# Side-chain swaps in a minibinder against a MerR family regulator

The target was a MerR family transcriptional regulator from Rhodocyclales.

Target sequence: MTSLPTYGFDELCALVELPARTVRYYIQMGLVDRPDGLNRGAKYTTRHVEQLLSIVKWQGAGLSLERIRELLYGNVETVPPKRQVPGSIEVWSRLLVASGIELNVEAGASGLSPEELRTFFTKVLGAYQEAKNIKGEGSGDE

Starting binder: SPENELFIRLLMRFYRRLRRLPGLSAEEAEASVIYVVNASNEPEAEKRRIIREVRRLIAAEEAAQ

Computed backbone of the complex, before any changes:
């Protein structure tokens, strides 16, 4: 039905009212996704707008950029802007895919039940095996 | 809350700037704002409240048109 528009870099900056160097810095830091394309051909989506407006909202709430970075990169013992209720417990699962590869999933925030998480992780393991070009062991038995 | 009031102001500024873009309909602009709310990390009850308020503000601006 309705497709969401894409924006050039200058349009993005104007839409969110941030200086170009600030937006570039957030992308460099990984706080905002990289665009499709390069330089003047780079295209940004409403997802990039959401990421930028979230940063502005959090800074307006008094969070430093370093605290915002911590919220995004996994030191999540406190998530000040929202659901931080004294006495609550957050649980993170560290799911090993292979040597050097893991998934970290926050049970309360993922939207997945334990059963759904197991199903998802099983598919991730399968995708890893396919990427390594590993075939099933039972081929040829029947 | 003061945080939500700021967020609603940011969303309405985003809406108004979208409406200035050539070839973008009011429906597309509203859809973009609703996407931002739904993609945010707000509780579902807050998302519904924010969307309701933003829709009210958009309707008021379009009727004044």
């Amino acid at each position: 039905m309705t497709s969401l528009p894409t924006y050039g870099f200058d349009e993005l900056c104007a839409l969110v009212e941030l200086p170009a160097r600030t937006v570039r810095y957030y992308i460099q830091m990984g706080l905002v996704d990289r665009p499709d394309g390069l330089n003047r051909g780079a295209k940004y989506t409403t997802r990039h707008v959401e990421q930028l407006l979230s940063i502005v909202k959090w800074q307006g709430a008094g969070l430093s950029l370093e605290r915002i970075r911590e919220l995004l990169y996994g030191n999540v013992e406190t998530v000040p802007p929202k659901r931080q209720v004294p006495g609550s417990i957050e649980v993170w699962s560290r799911l090993l895919v292979a040597s050097g590869i893991e998934l970290n999933v926050e049970a309360g925030a993922s939207g997945l039940s334990p059963e759904e998480l197991r199903t998802f992780f099983t598919k991730v393991l399968g995708a890893y095996q396919e990427a390594k070009n590993i075939k099933g062991e039972g081929s040829g038995d029947e | 809350s003061p945080e939500n009031e700021l967020f609603i102001r940011l969303l309405m500024r985003f809406y108004r700037r979208l409406r200035r873009l050539p070839g973008l309909s009011a429906e597309e602009a509203e859809a973009s704002v609703i996407y931002v709310v739904n993609a945010s990390n707000e509780p579902e009850a807050e998302k519904r409240r924010i969307i309701r308020e933003v829709r009210r503000l958009i309707a008021a601006e379009e009727a004044a048109q």

All structures and binding changes here came from computer prediction, not from lab measurement.

## Helix 1 and the start of helix 3

Round 1 tried F14Q in the binder's first helix, where F14 lay against target L15, V49 and L53. The swap was computed to be strongly unfavorable. No reliable binding pose emerged, probably because a polar amide is a poor substitute for an aromatic ring among three aliphatic side chains.

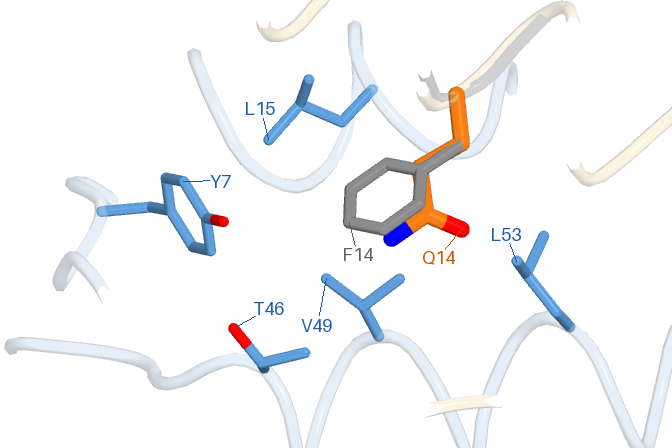
F14Q laid onto the earlier pose near target L15, V49 and L53, with the old side chain gray, the new one orange and target residues blue. In every panel, a dashed line is a polar contact in that particular model; only those that persist from model to model count as bonds in the text.

In round 2 the swap was E44P in helix 3, where the glutamate only grazed target R83. The variant was superior by the score and became the best design so far. P44 made no lasting contact with the target, so the contacts do not explain the gain. Proline often suits the start of a helix and may have steadied the binder itself.

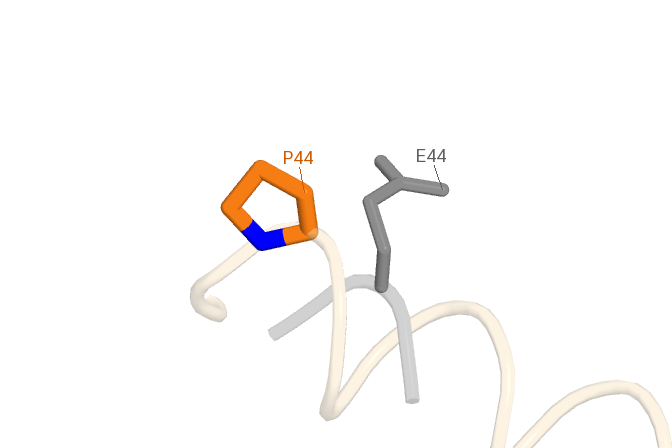
E44P, with no target residue close enough to be drawn.

Round 3 returned to helix 1 with L11F, replacing a leucine that just brushed target L53. By the score, this was far inferior, and the binder could not be placed with confidence. Having so little target contact, L11 may mainly serve the binder's own packing, where a rigid ring might not fit.

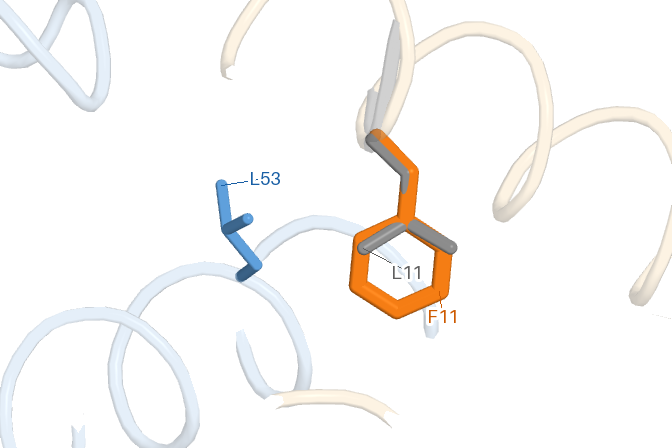
L11F laid onto the earlier pose, beside target L53.

## The rim near target P5 and E17

Round 4 tested L24Y in the loop after helix 1, where L24 rested on target P5. It was computed to be unfavorable. Tyrosine still reached P5, and binder E3 picked up target K57, but binder F14 lost target L53 and binder Y35 lost target R47. The larger ring seems to have nudged the binder away from contacts elsewhere.

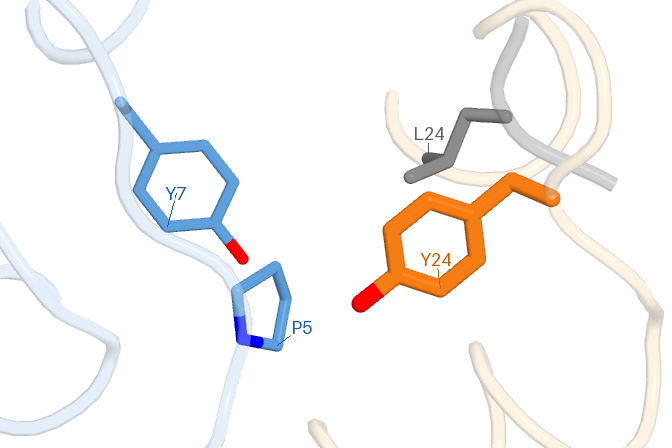
L24Y with target P5 and Y7.

R13L, in round 5, replaced a helix 1 arginine that formed a salt bridge with target E17. The result was inferior to the best design so far by the score. Leucine found no steady partner. Binder E3 gained contact with target W58, and binder R17 hydrogen-bonded to the backbone of target L15, but these apparently did not make up for the missing charge pair.

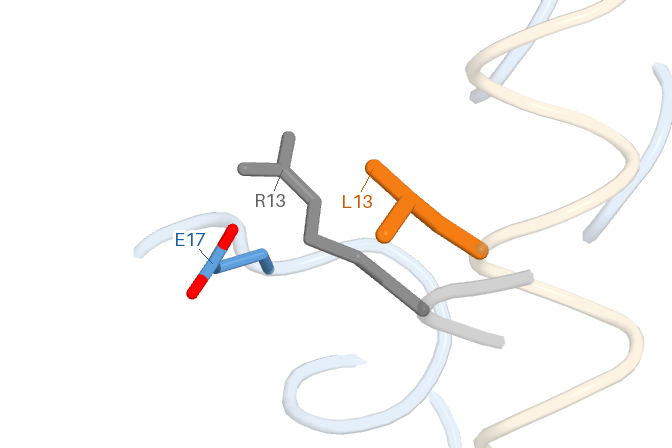
R13L with target E17.

## Around target E50 and K57

Round 6 made the swap A39Q in helix 2, where the alanine sat against target E50. This was computed to be unfavorable. Glutamine kept that contact without adding any, while binder Y35 lost target R47. A small side chain here probably lets helix 2 lie closer to the target.

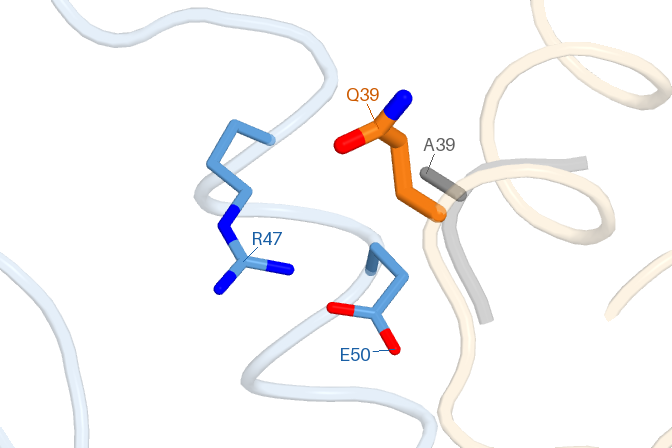
A39Q with target R47 and E50.

Round 7 tried E3V near the start of helix 1, where E3 was only loosely touching target K57 and A61. The swap was computed to be favorable and joined P44 in the best design so far. V3 settled against target K57 and W58. Lysine has a long hydrocarbon stem beneath its charge, and together with the tryptophan ring it likely offered a good surface for a compact nonpolar group.

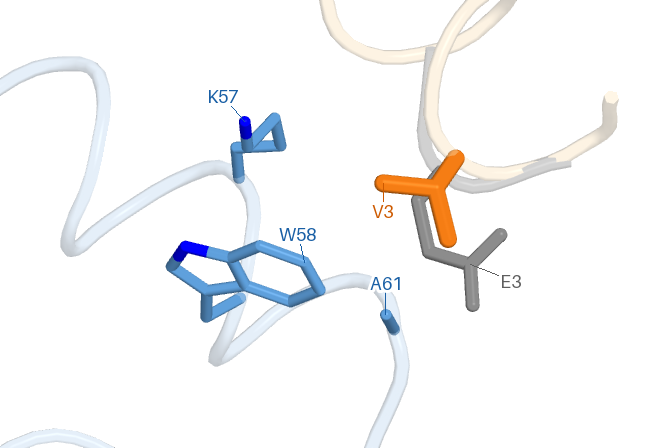
E3V with target K57, W58 and A61.

In round 8, V36N changed a helix 2 valine that pressed against target E50. The score rated the variant far inferior, and it had no dependable pose. Although its partner is acidic, V36 also sits close to target V49 and L53, where burying an amide could be costly. Asparagine is also a poor helix former.

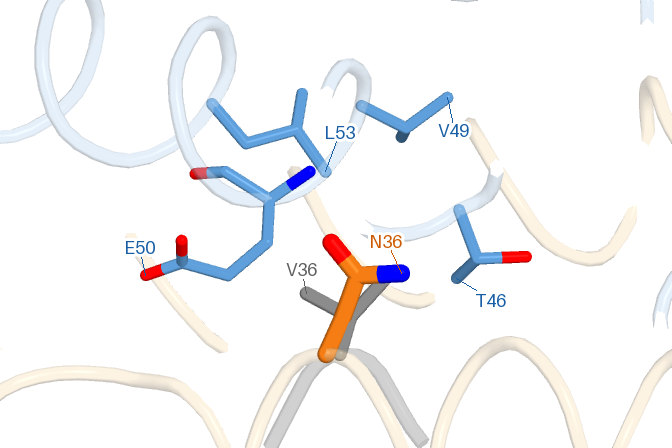
V36N with target T46, V49, E50 and L53.

## The two ends of the interface

Round 9 combined N4V/L21I/E28Q. Neither N4 in helix 1 nor E28 in helix 2 had a steady target contact, while the loop residue L21 was by then leaning on target E11. The combination was superior by the score, and all three swaps were carried forward. V4 stayed clear of the target, I21 lightly touched target E11 and L15, and Q28 now lay against target T2. That new contact may have helped, but no swap was tested alone, so none can take the credit.

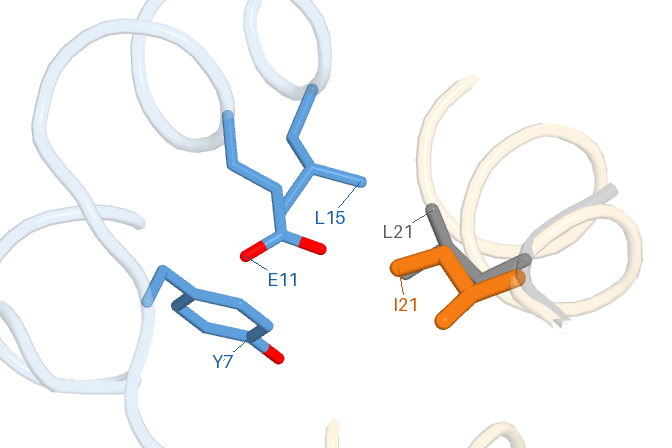
L21I with target Y7, E11 and L15.

Round 10 brought V3Y/A31I/S40K. V3 had been against target K57 and W58, A31 in helix 2 against target T2, and the loop residue S40 just within reach of target E50. Together the swaps were computed to be highly unfavorable. Y3 traded valine's partners for target A61, and I31 stayed on T2. K40 contacted E50 and hydrogen-bonded to target S54, but it also brought a positive charge close to K57. Either that repulsion or the lost packing at position 3 could have contributed.

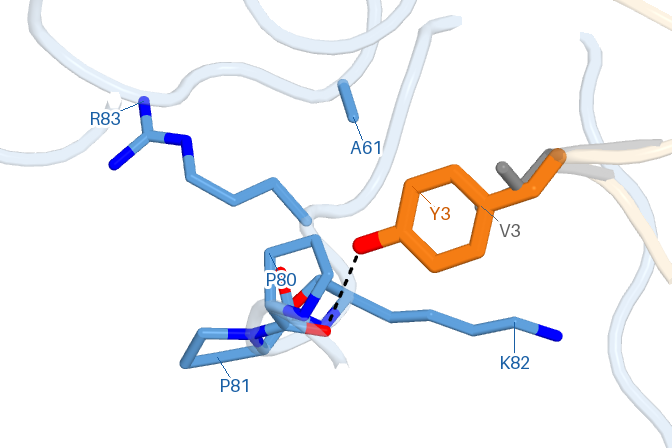
V3Y, with the old binder laid onto the new pose, near target A61 and P80 through R83.

V3A was tested alone in round 11, shortening the side chain that contacted target K57 and W58. It proved inferior by the score. Alanine only skimmed target K57 and A61, much as the glutamate had before round 7. This suggests that valine's advantage came from filling the space by W58, beyond simply removing a charge.

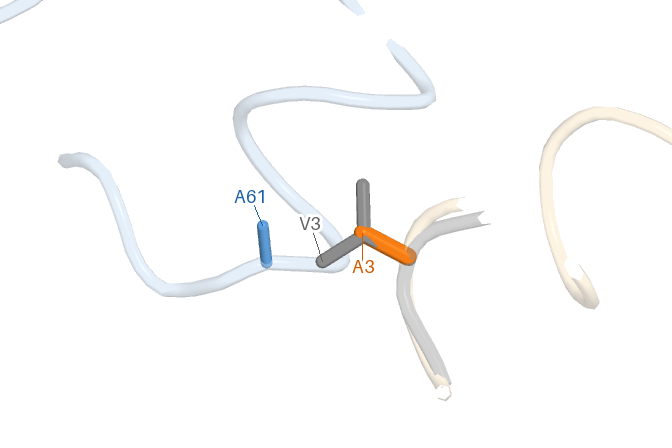
V3A, with the old binder laid onto the new pose, near target A61.

Round 12 tried E42D in the loop after helix 2, where E42 formed a salt bridge with target K57. The swap was computed to be roughly neutral, and E42 was retained. Aspartate made the same bridge, presumably because the flexible lysine could accommodate a shorter acid.

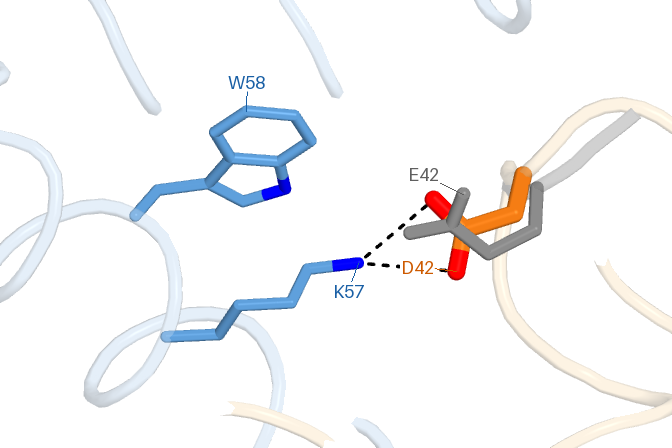
E42D with target K57 and W58.

## The surface around target L15 and L53

Round 13 combined L6Q/L18Y/V36I. In helix 1, L6 had contacted target K57 and G60, and L18 target Y7 and L15, while V36 sat on target E50. This set was far inferior by the score. Q6 kept only a faint touch on K57. Y18 added target P5, and I36 added target T46, V49 and L53, but binder F14 lost L53. The bigger side chains may have crowded F14, though the weaker contact at position 6 could also be responsible. Touching more residues did not guarantee better predicted binding.

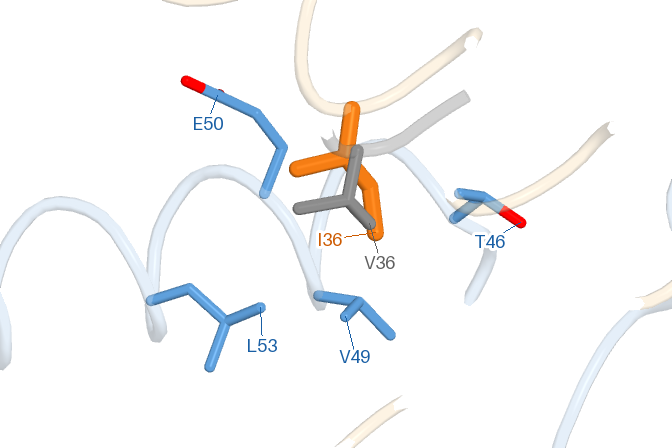
V36I with target T46, V49, E50 and L53.

In round 14, R13F/F14W/L24R replaced the salt bridge to target E17, the ring on target L15, V49 and L53, and the leucine on target P5. The computed effect was strongly unfavorable, with no trustworthy pose. The cause cannot be assigned to one swap, although each of these positions had already fared poorly with a different replacement.

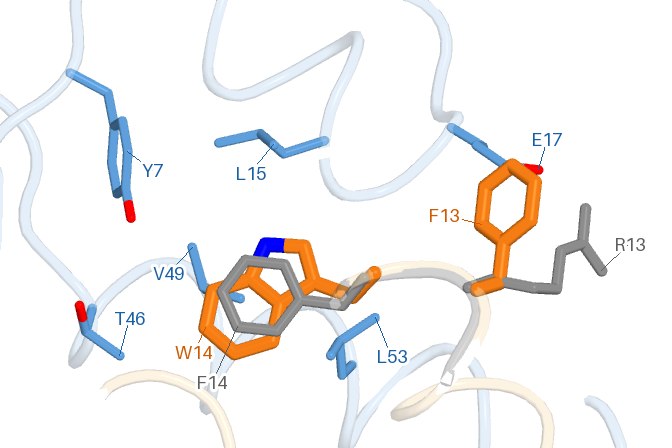
F14W and R13F laid onto the earlier pose, near target L15, E17, V49 and L53.

## Contacts with target T2 and K57

Round 15 tested Q28T, replacing the helix 2 glutamine that lay against target T2. By the score it was much inferior, and the prediction no longer settled on a convincing complex. Threonine is shorter and branches near the backbone, so it may have missed T2 or strained the helix. One peripheral contact does not readily explain so large a drop.

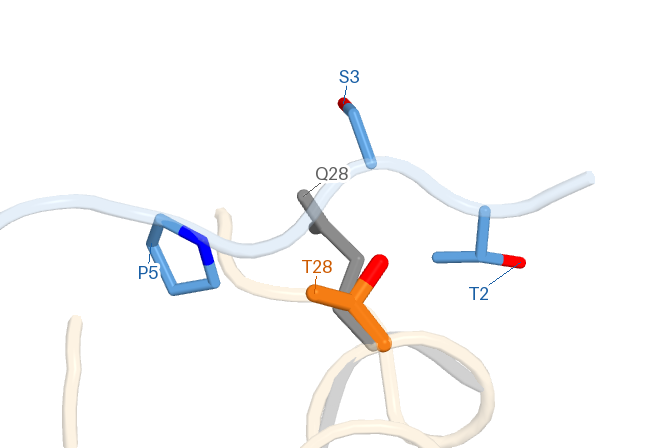
Q28T laid onto the earlier pose, near target T2, S3 and P5.

Round 16 tried V3E/Q28E/P43S. The first two swaps restored starting residues at the positions touching target K57 and W58 and target T2, while P43, in the loop before helix 3, had no regular partner. The trio was computed to be unfavorable. E3 made a salt bridge with K57 and a hydrogen bond to W58, E28 still touched T2, and S43 gained nothing. Exposed polar contacts may be worth less here than valine's packing, which would agree with round 7, but the other swaps could share the blame.

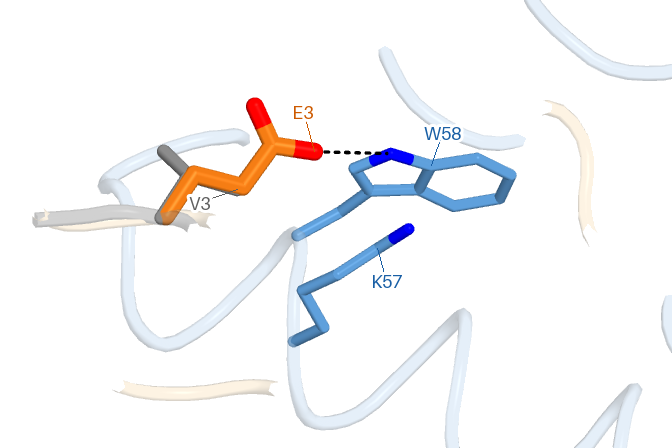
V3E, with the old binder laid onto the new pose, near target K57 and W58.

L6Y followed in round 17, at the helix 1 leucine that met target K57 and G60. The variant was about level with the best design so far by the score, so L6 stayed. Tyrosine kept K57 and exchanged G60 for target V56. This edge of the interface appears to have room for either large side chain.

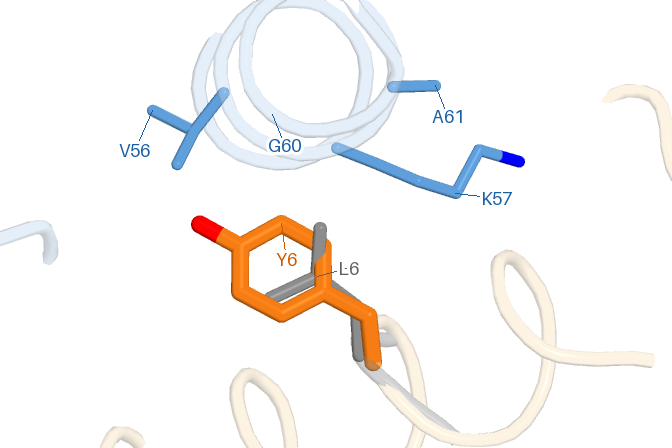
L6Y with target V56, K57, G60 and A61.

## The middle of the interface

Round 18 isolated F14W, enlarging the ring that sat on target L15, V49 and L53. It was computed to be markedly unfavorable. Tryptophan kept all three partners and added target T46. Binder R13 also gained packing against target E17, and binder E27 a hydrogen bond to target T2, but binder Y35 lost target R47, as it had in rounds 4 and 6. The indole was probably too bulky to fit without shifting its neighbors.

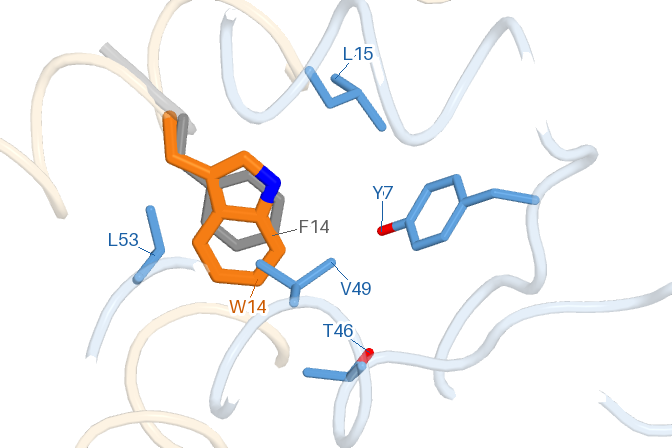
F14W with target Y7, L15, T46, V49 and L53.

Round 19 combined F7M/F14L/S32Y. F7 in helix 1 had rested on target K57, and F14 on target L15, V49 and L53, while S32 in helix 2 lightly touched target L4, P5, Y7 and T46. The variant was far inferior by the score and had no well-defined pose. Leucine may have underfilled the F14 site, or tyrosine overfilled the space around S32, but these effects cannot be separated from each other or from F7M.

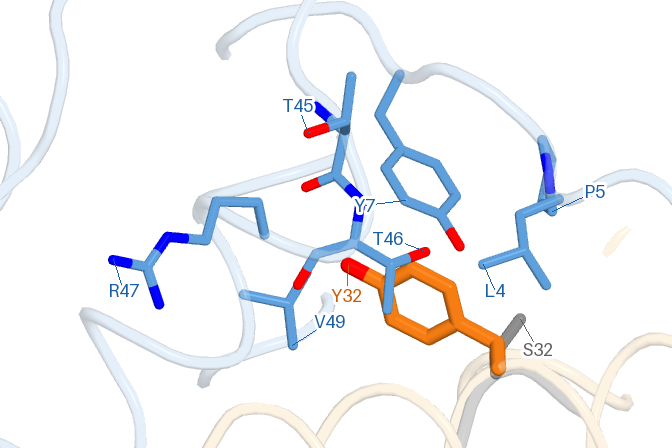
S32Y laid onto the earlier pose, near target L4, P5, Y7 and T46.

## What the target wants from a binder

The best design overall came from round 9 and carried E3V/N4V/L21I/E28Q/E44P. It was far superior to the starting binder by the score, and its interface was predicted with confidence.

Final binder: SPVVELFIRLLMRFYRRLRRIPGLSAEQAEASVIYVVNASNEPPAEKRRIIREVRRLIAAEEAAQ

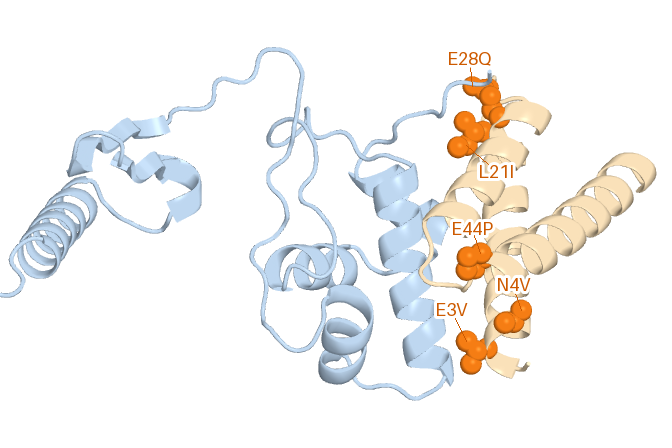
The whole final complex, with the target pale blue, the binder pale orange and the side chains that differ from the start as orange spheres.

The predictions favored a closely fitted nonpolar center, with binder F14 on target L15, V49 and L53. Both a polar and a larger replacement fared badly there. Around it, binder L10 covered target V56 and K57, L18 covered target Y7 and L15, and L24 sat on target P5. Helix 2 supplied V36 and the small A39 against target E50, and Y35 against target L4, T46 and R47. The Y35 contact with R47 disappeared in several inferior variants, so it is worth watching.

Toward one end, the predictions favored nonpolar packing along target K57: valine at binder position 3, which also reached target W58, leucine or tyrosine at 6, and the retained F7. They also favored keeping binder R13, which joined R17 in pairing with target E17. Either acid served at binder position 42 opposite K57. At the other end, glutamine at binder position 28 was much preferred to threonine beside target T2, and away from the interface proline was preferred at 44.

The swaps to avoid, by these predictions, were polar residues at binder positions 14 and 36, extra bulk at 11, 14, 24 and 39, and alanine in place of V3. Added contacts were a poor guide when they came at the expense of the existing fit.